User: The target is the RloB family protein from Sutterella wadsworthensis.

Target sequence: MSQIFLDKLFIPLFFIEEVFVASKKTDTLRMKRYGNRSMSGRFYKTRFFIVAEGSQTERDYLTILRCLFNIVITMPPADTHSAPNHLLKKAKDLYKYNEIGRSDEFWIILDKDDWEVSKINELQHWISSIGMMRRSGVVLSNPKFEYWLLLHFEEGYGVVTAKECDNRLKRWLKDYSKNLRQKDFTEDLIIAAIERSKNRAKHIKDLSSDDACTNMHELVEHIIAVSKTAPKKS

Starting nanobody, numbered sequentially: EVQLVESGGGLVQAGGSLRLSCAASGSDFWGSDMRWYRQAPGKQRELVASISFLGLKYYVDSVKGRFTISRDNAENTLYLQMNSLKPEDTAVYYCWDPDGSDPLEDYWGQGTQVTVSS

Predicted structure:
């Protein structure tokens, strides 16, 4: 029983075991906990800041996740019509011009097939330097993002090239390049993709493997976890 | 539930070496980017090194050339080889974020103390 004058509408008090020790510190801790609980209007949803190469397919999928899990995703504008595609610059600008809070997450999504290792290292260096720890990361999909989509529907063995990946995905989603539909991606399918992605990663030797793989499950697991702890949308 | 056990720390003279290990139970370890963090007394926690699931490595400037991160997926183990140790490397080392609000908060461990005497 947290409290206090029993049946009163009242700030929950302790009578708490450690009460008399913690004059100032207990008050501070109590205000933090009380503020979080009783100030639901000040409880902010986690925002996912995501910088991706900008394909329509990536944006469609992230929109599906946003809707399915009722989370906040912020992305820079599509860059195919406004500026040269410079993923690191877009990430730095998004980070610089948004006040990223301690509850927010920051992710970069890229296809391995499109990038030299040195450029990927630059992204890793930068994302690590901003001090967000596990609330930030780089999602690499080998050969491309569509491999993650394929894992919703099959185990994904035997994929080596981007063209093979596209051809197999079309067997499941004939018109995916036009748009992705929310009905095609149930929560059960997303959970299956996470497990398949993790299982594929067990077989990567990291130094010489050409096998298709992705760590997109890292981001998606965070999205799911945040969705389960967030206040319901009203 | 995933548990992380850090080990390999200890007391060492400046210029010495230590090899830290992080053992994980569960399926999540080898499918994700892995990281080492450290926290010195009175300082904020900092990332030390990371390794992507494809083996791409990052190091903070203060440890480049002295530390090597690696992993062994068959043994579910992440390593940090620390050479040419300096007193400023003294800290508790973690392979998980000790102060973060990770939504997958079942990760936890005690960390491993590294003390470098001058």
């Amino acid at each position: 029983m947290s409290q206090i004058f029993l049946d009163k509408l009242f700030i929950p008090l302790f009578f708490i075991e450690e009460v008399f020790v913690a004059s100032k510190k207990t008050d501070t801790l109590r205000m933090k906990r009380y503020g979080n609980r009783s100030m639901s209007g000040r409880f902010y949803k986690t925002r996912f800041f995501i910088v991706a190469e900008g394909s329509q397919t990536e944006r469609d999928y992230l929109t599906i996740l946003r809707c399915l899990f009722n989370i906040v995703i912020t992305m820079p504008p599509a860059d195919t019509h406004s500026a040269p595609n410079h993923l690191l610059k877009k990430a730095k600008d998004l980070y610089k011009y948004n006040e990223i809070g301690r509850s927010d997450e920051f992710w970069i999504i890229l296809d391995k097939d499109d990038w030299e290792v040195s450029k990927i290292n630059e992204l890793q260096h930068w994302i690590s330097s901003i001090g967000m720890m596990r609330r930030s990361g780089v999602v690499l999909s080998n050969p491309k993002f569509e491999y993650w989509l394929l894992l919703h529907f099959e185990e994904g063995y035997g994929v080596v090239t981007a063209k093979e990946c596209d051809n197999r995905l079309k067997r499941w989603l004939k018109d995916y390049s036009k748009n992705l539909r929310q009905k095609d991606f149930t929560e059960d399918l997303i959970i299956a993709a996470i497990e398949r992605s993790k299982n594929r990663a067990k077989h990567i030797k990291d130094l010489s493997s050409d096998d298709a793989c992705t760590n997109m499950h890292e981001l998606v697991e965070h999205i799911i976890a945040v969705s389960k702890t967030a206040p319901k949308k009203s | 539930e995933v548990q992380l056990v850090e080990s390999g720390g200890g007391l060492v003279q400046a210029g010495g070496s230590l090899r830290l290990s992080c053992a994980a139970s569960g399926s999540d370890f080898w499918g994700s980017d892995m990281r080492w963090y450290r926290q010195a007394p009175g300082k904020q926690r900092e990332l030390v090194a990371s390794i992507s699931f494809l083996g791409l490595k990052y190091y903070v400037d203060s440890v480049k050339g002295r530390f090597t991160i690696s992993r062994d997926n068959a043994e579910n183990t992440l390593y940090l080889q620390m050479n040419s140790l300096k007193p400023e490397d003294t800290a508790v080392y973690y392979c998980w974020d000790p102060d973060g609000s990770d939504p997958l908060e079942d990760y936890w461990g005690q960390g491993t103390q590294v003390t470098v005497s001058s």

Model: Every structure and outcome here is a computed prediction, not a laboratory measurement.

User: In the first trial, would methionine in place of the binder's Leu104, which rests against target His222 from CDR3, be a step backward?

Model: Yes, predicted binding worsens. The variant has no reliable pose, but flexible methionine may fit this helix surface less snugly than leucine.

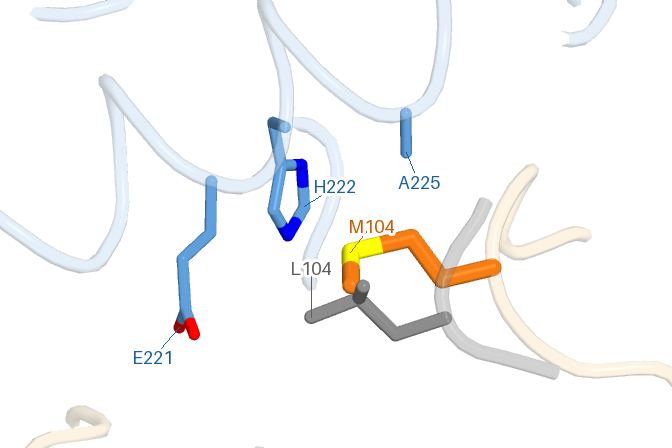
Methionine in place of Leu104 near target Glu221, His222 and Ala225, with the old side chain gray, the new one orange and target residues blue. Only one of the repeated predictions is pictured each time, with dashes for its possible hydrogen bonds; the description keeps to bonds found in a majority of the models.

User: In CDR2, Ser50 grazes target Ser128, and Phe53 lies against target Cys213, Thr214 and Asn215. Could tyrosine in place of Ser50 and tryptophan in place of Phe53 boost binding?

Model: No, together they likely reduce it. Either larger side chain could crowd the interface, though no dependable pose shows which.

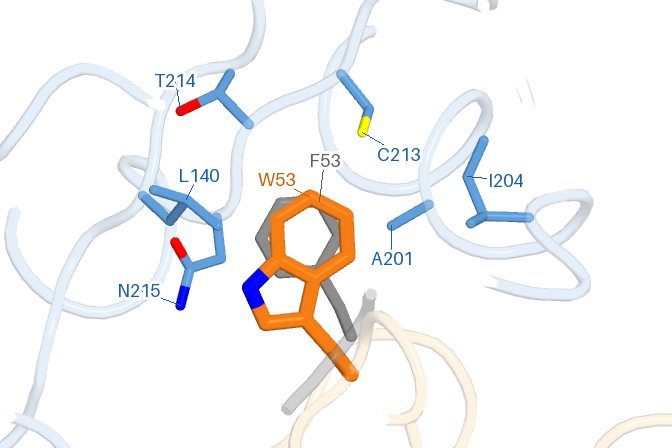
Tryptophan in place of Phe53, with target Cys213, Thr214 and Asn215.

User: Gly31 in CDR1 hydrogen-bonds through its backbone to target His217, and Asp102 in CDR3 forms a salt bridge with target Arg134. Does arginine in place of both leave affinity intact?

Model: No, predicted affinity drops, and the placement becomes uncertain. Reversing Asp102's charge could repel Arg134, but either substitution may be responsible.

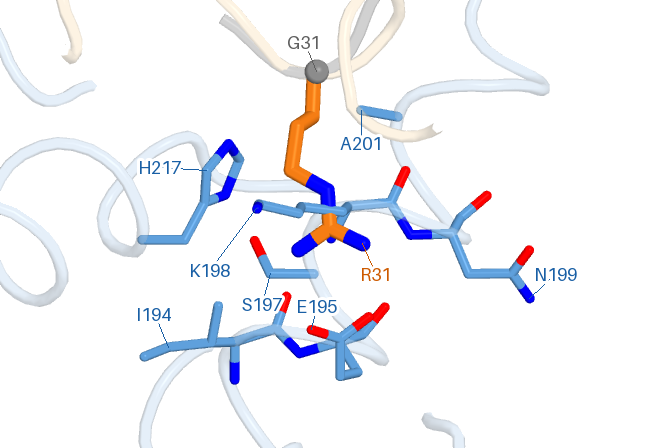
Arginine in place of Gly31, overlaid on the earlier pose near target Lys198 and His217.

User: Does tyrosine in place of Phe53, the ring against the target's Cys213 loop, improve binding, or is it a liability?

Model: It's a predicted liability, with no settled pose. Tyrosine adds only a hydroxyl, so this site may lack room for anything beyond phenylalanine, which would also fit the tryptophan result.

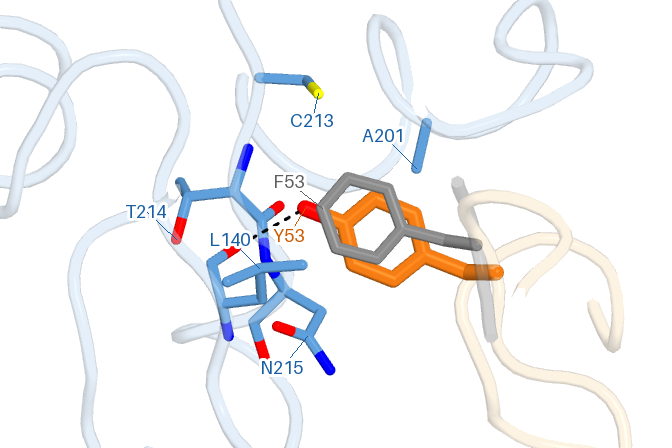
Tyrosine in place of Phe53, with target Leu140, Ala201 and Cys213.

User: Would ordering glutamate in place of Asp97, a CDR3 residue that brushes target Met133, give me a better binder?

Model: No, a worse one is expected. The charge is unchanged, and that faint contact doesn't explain the result.

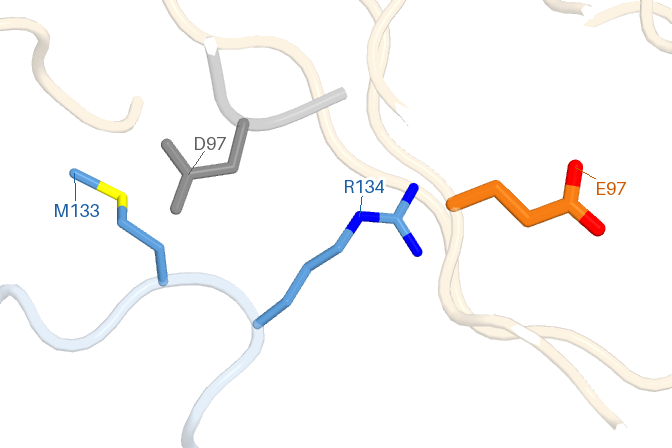
Glutamate in place of Asp97, overlaid on the earlier pose beside target Met133 and Arg134.

User: Ser32 in CDR1 sits against target Glu218. Would aspartate in place of Ser32 be a step backward?

Model: Yes, modelled binding worsens. No trustworthy pose emerges, but a negative charge beside Glu218 is plausibly repelled.

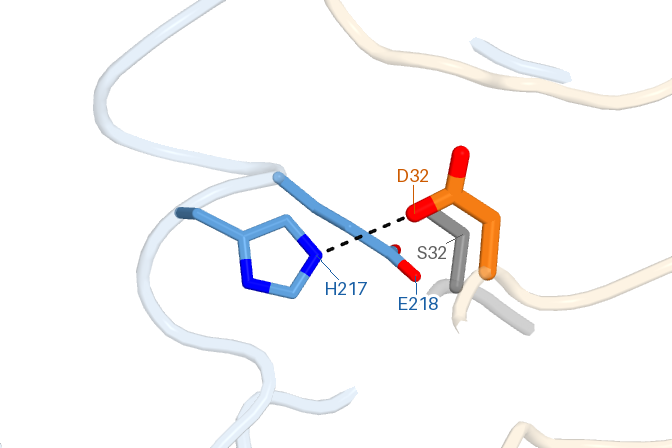
Aspartate in place of Ser32, with target His217 and Glu218.

User: Glu105 in CDR3 has no lasting contact with the target. Could lysine in place of Glu105 boost binding?

Model: Yes, it likely does, and this variant becomes the current lead. Lys105 makes no consistent contact either, so the interface offers no direct explanation. Reversing a charge in this acidic loop might alter its shape or its long-range electrostatics.

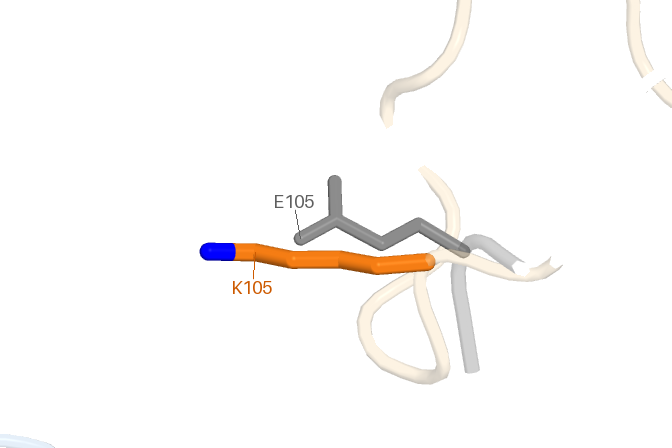
Lysine in place of Glu105, with no target residue close enough to draw.

User: In the current lead, Arg35 in CDR1 skims target Met133 and Ser136, while Leu104 meets target His222 and Ala225. Do lysine in place of Arg35 and isoleucine in place of Leu104 leave affinity intact?

Model: No, computed affinity drops, leaving no clear pose. As with methionine, losing leucine's shape may matter, but the lysine could equally be the cause.

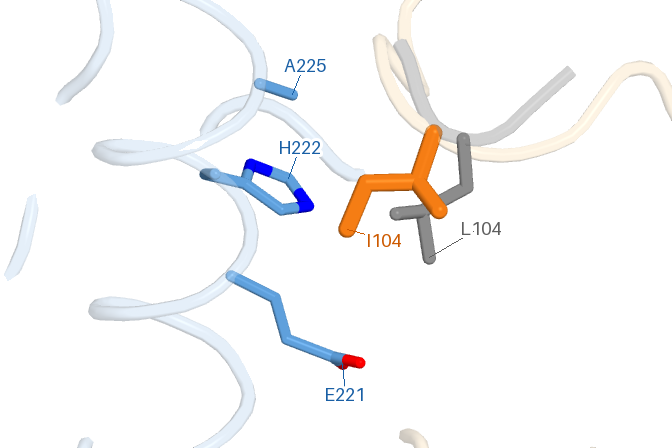
Isoleucine in place of Leu104, with target Glu221, His222 and Ala225.

User: Gly55 in CDR2 lightly touches target Lys205 and Asp206. Does serine in place of Gly55 help, or is it a liability?

Model: It's a liability in the predictions. The pose is unresolved, but this turn may need backbone angles that glycine adopts most easily.

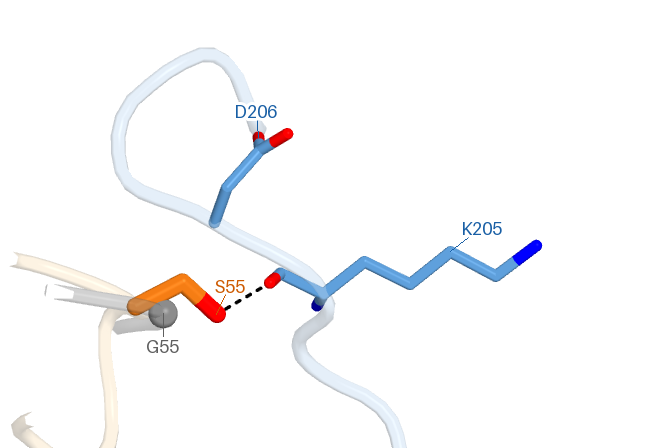
Serine in place of Gly55, with target Lys205 and Asp206.

User: Would ordering serine in place of Gly31, whose backbone bonds to target His217, give me a better binder?

Model: No, a predicted worse one, without a firm pose. Serine and arginine both add a side chain, so this close approach may require glycine's small size or flexibility.

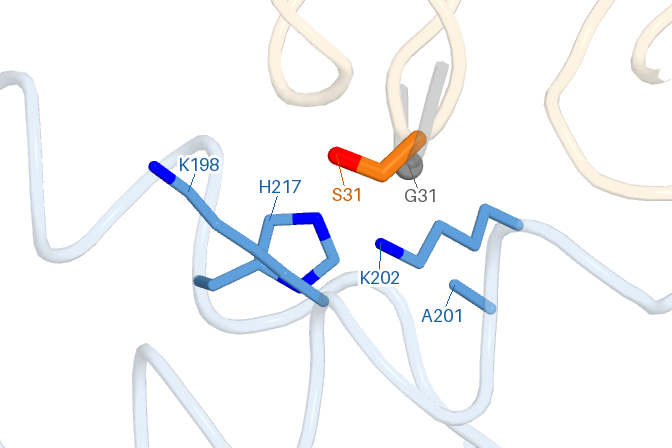
Serine in place of Gly31, with target Lys198, Ala201 and His217.

User: Asp28 in CDR1 forms a salt bridge with target Lys198, close to target Glu221. Leu54 in CDR2 nestles among target Leu140, Ile204 and Leu207, with a backbone hydrogen bond to Leu207. Would glutamine in place of Asp28 and arginine in place of Leu54 be a step backward?

Model: Yes, a large one: predicted binding is far worse, with no credible placement. Forcing a charge into a hydrophobic patch is probably costly, and so is giving up a salt bridge, but their effects can't be separated.

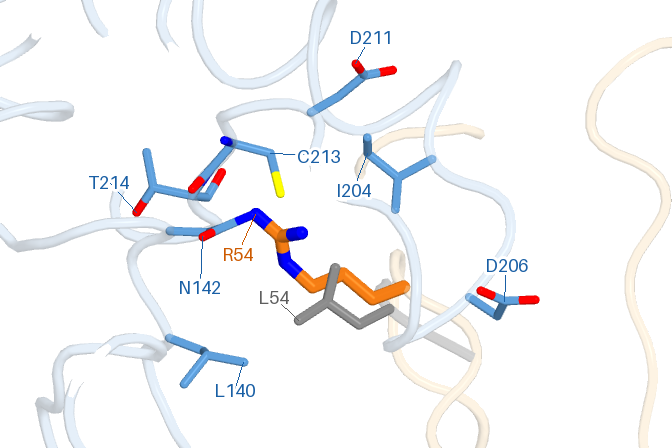
Arginine in place of Leu54, overlaid on the earlier pose among target Leu140, Ile204 and Cys213.

User: Ser32 now only grazes target Glu218. Could threonine in place of Ser32 boost binding?

Model: No, binding likely stays level, so the current lead keeps serine. Thr32 sits more fully against Glu218. Hydrogen bonds also appear from binder Arg35 to target Ser128, and from the backbones of binder Pro103 and Lys105 to target Arg134, without a net benefit. Given the aspartate result, this position seems to accept a small, neutral hydroxyl but not an acid.

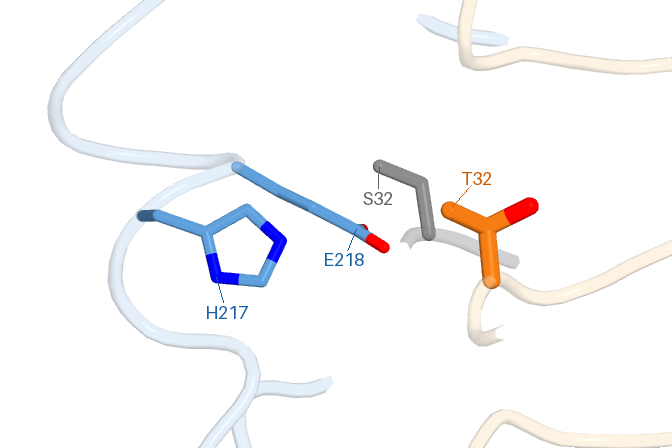
Threonine in place of Ser32, with target His217 and Glu218.

User: Asp33 in CDR1 lies near the like charge of target Glu218. Does proline in place of Asp33 leave affinity intact?

Model: No, predicted affinity drops, and the pose is unclear. Proline removes the acid but also restricts the backbone and removes its amide hydrogen, which may outweigh any relief from repulsion.

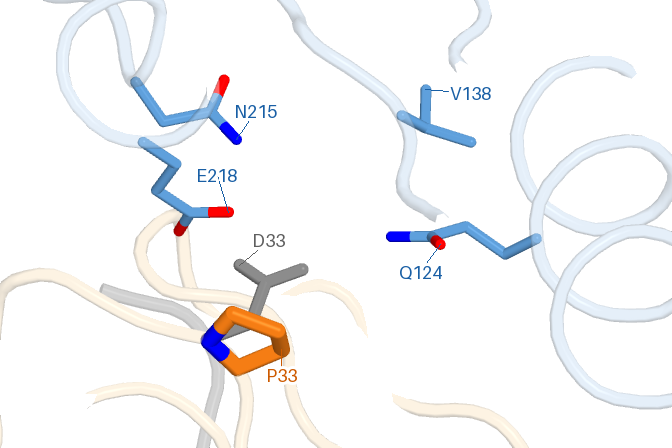
Proline in place of Asp33, with target Gln124, Asn215 and Glu218.

User: Pro98 in CDR3 makes no persistent target contact. Does arginine in place of Pro98 improve binding, or is it a liability?

Model: It improves predicted binding and joins Lys105 in the current lead. Arg98 forms a salt bridge with target Glu218 and hydrogen-bonds to the backbones of target Arg134 and Ser136, while its own backbone also bonds to Arg134. Binder Pro103 gains a backbone hydrogen bond to target His222. Arginine's reach and charge probably let it tie the helix and the neighboring loop to CDR3.

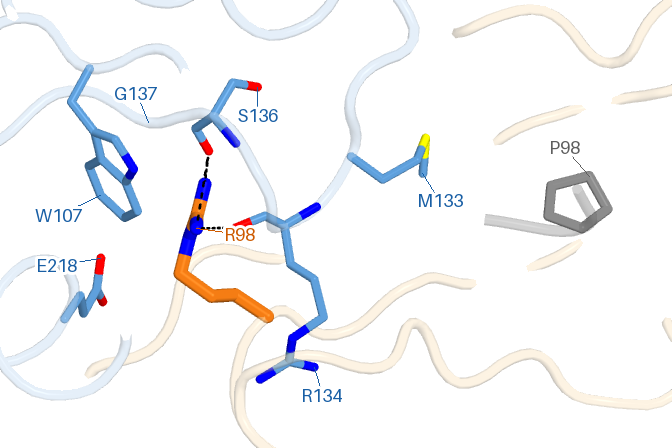
Arginine in place of Pro98, with the old binder overlaid on the new pose near target Arg134, Ser136 and Glu218.

User: Ser52 in CDR2 just reaches target Gln124, and Gly100 in CDR3 has no stable contact. Would ordering alanine in place of both give me a better binder?

Model: Yes, a better one is predicted, and both substitutions are kept. Ala52 packs against Gln124, and Ala100 brushes target Lys198 and Glu221. Binder Trp30, Phe53 and Leu54 gain contact with target Lys198, Ala201 and Cys213, respectively, while binder Leu47 leaves target Ser128. Closer packing or a stiffer CDR3 could explain the gain, though neither alanine is tested alone.

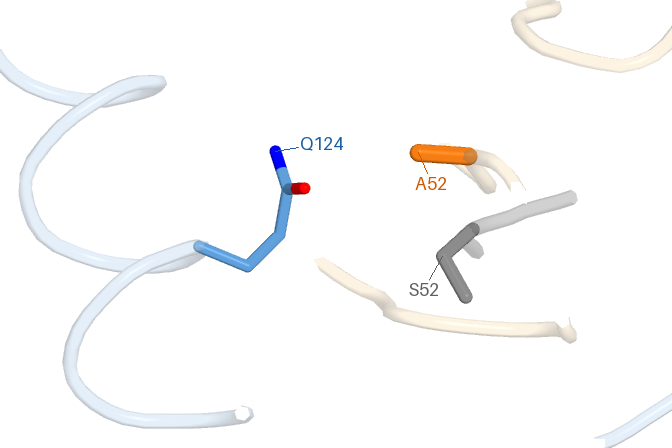
Alanine in place of Ser52, with target Gln124.

User: Which design is best overall, and what does this target want?

Model: The best carries Ala52, Arg98, Ala100 and Lys105. It is predicted to bind far better than the start, with moderate confidence in its interface.

Final sequence: EVQLVESGGGLVQAGGSLRLSCAASGSDFWGSDMRWYRQAPGKQRELVASIAFLGLKYYVDSVKGRFTISRDNAENTLYLQMNSLKPEDTAVYYCWDRDASDPLKDYWGQGTQVTVSS

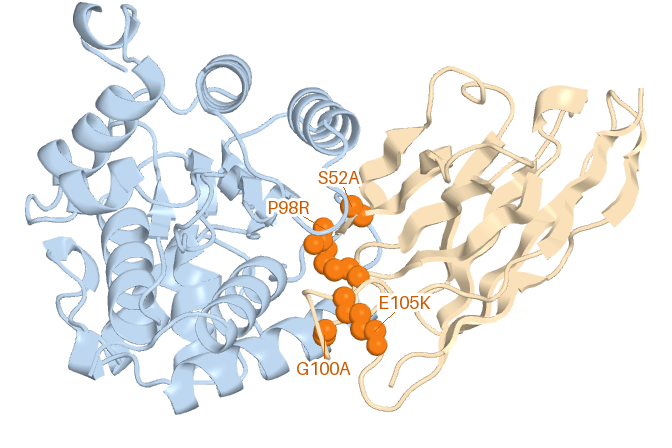
The final complex, with the target pale blue, the binder pale orange and the substituted side chains as orange spheres.

The predictions favor a hydrophobic CDR2, with Phe53 and Leu54 against the target patch around Leu140, Ile204 and Cys213. Binder Trp30 covers target Lys198 through Lys202, Tyr37, Trp96 and Trp108 surround target Met133, and Pro103 and Leu104 lie along the target helix at Ala225.

At target Glu218, they favor the binder's long, positive Arg98 and a neutral hydroxyl at position 32. Target Arg134 pairs with binder Asp106 and the CDR3 backbone. Lysine is preferred to glutamate at 105, and the alanines at 52 and 100 are favored as a pair.

The predictions argue against larger rings at binder position 53, replacing Gly31, Gly55 or Leu104, an acid at 32, proline at 33 and glutamate at 97. Arginine at 54 also looks risky, though it is tested only alongside another substitution.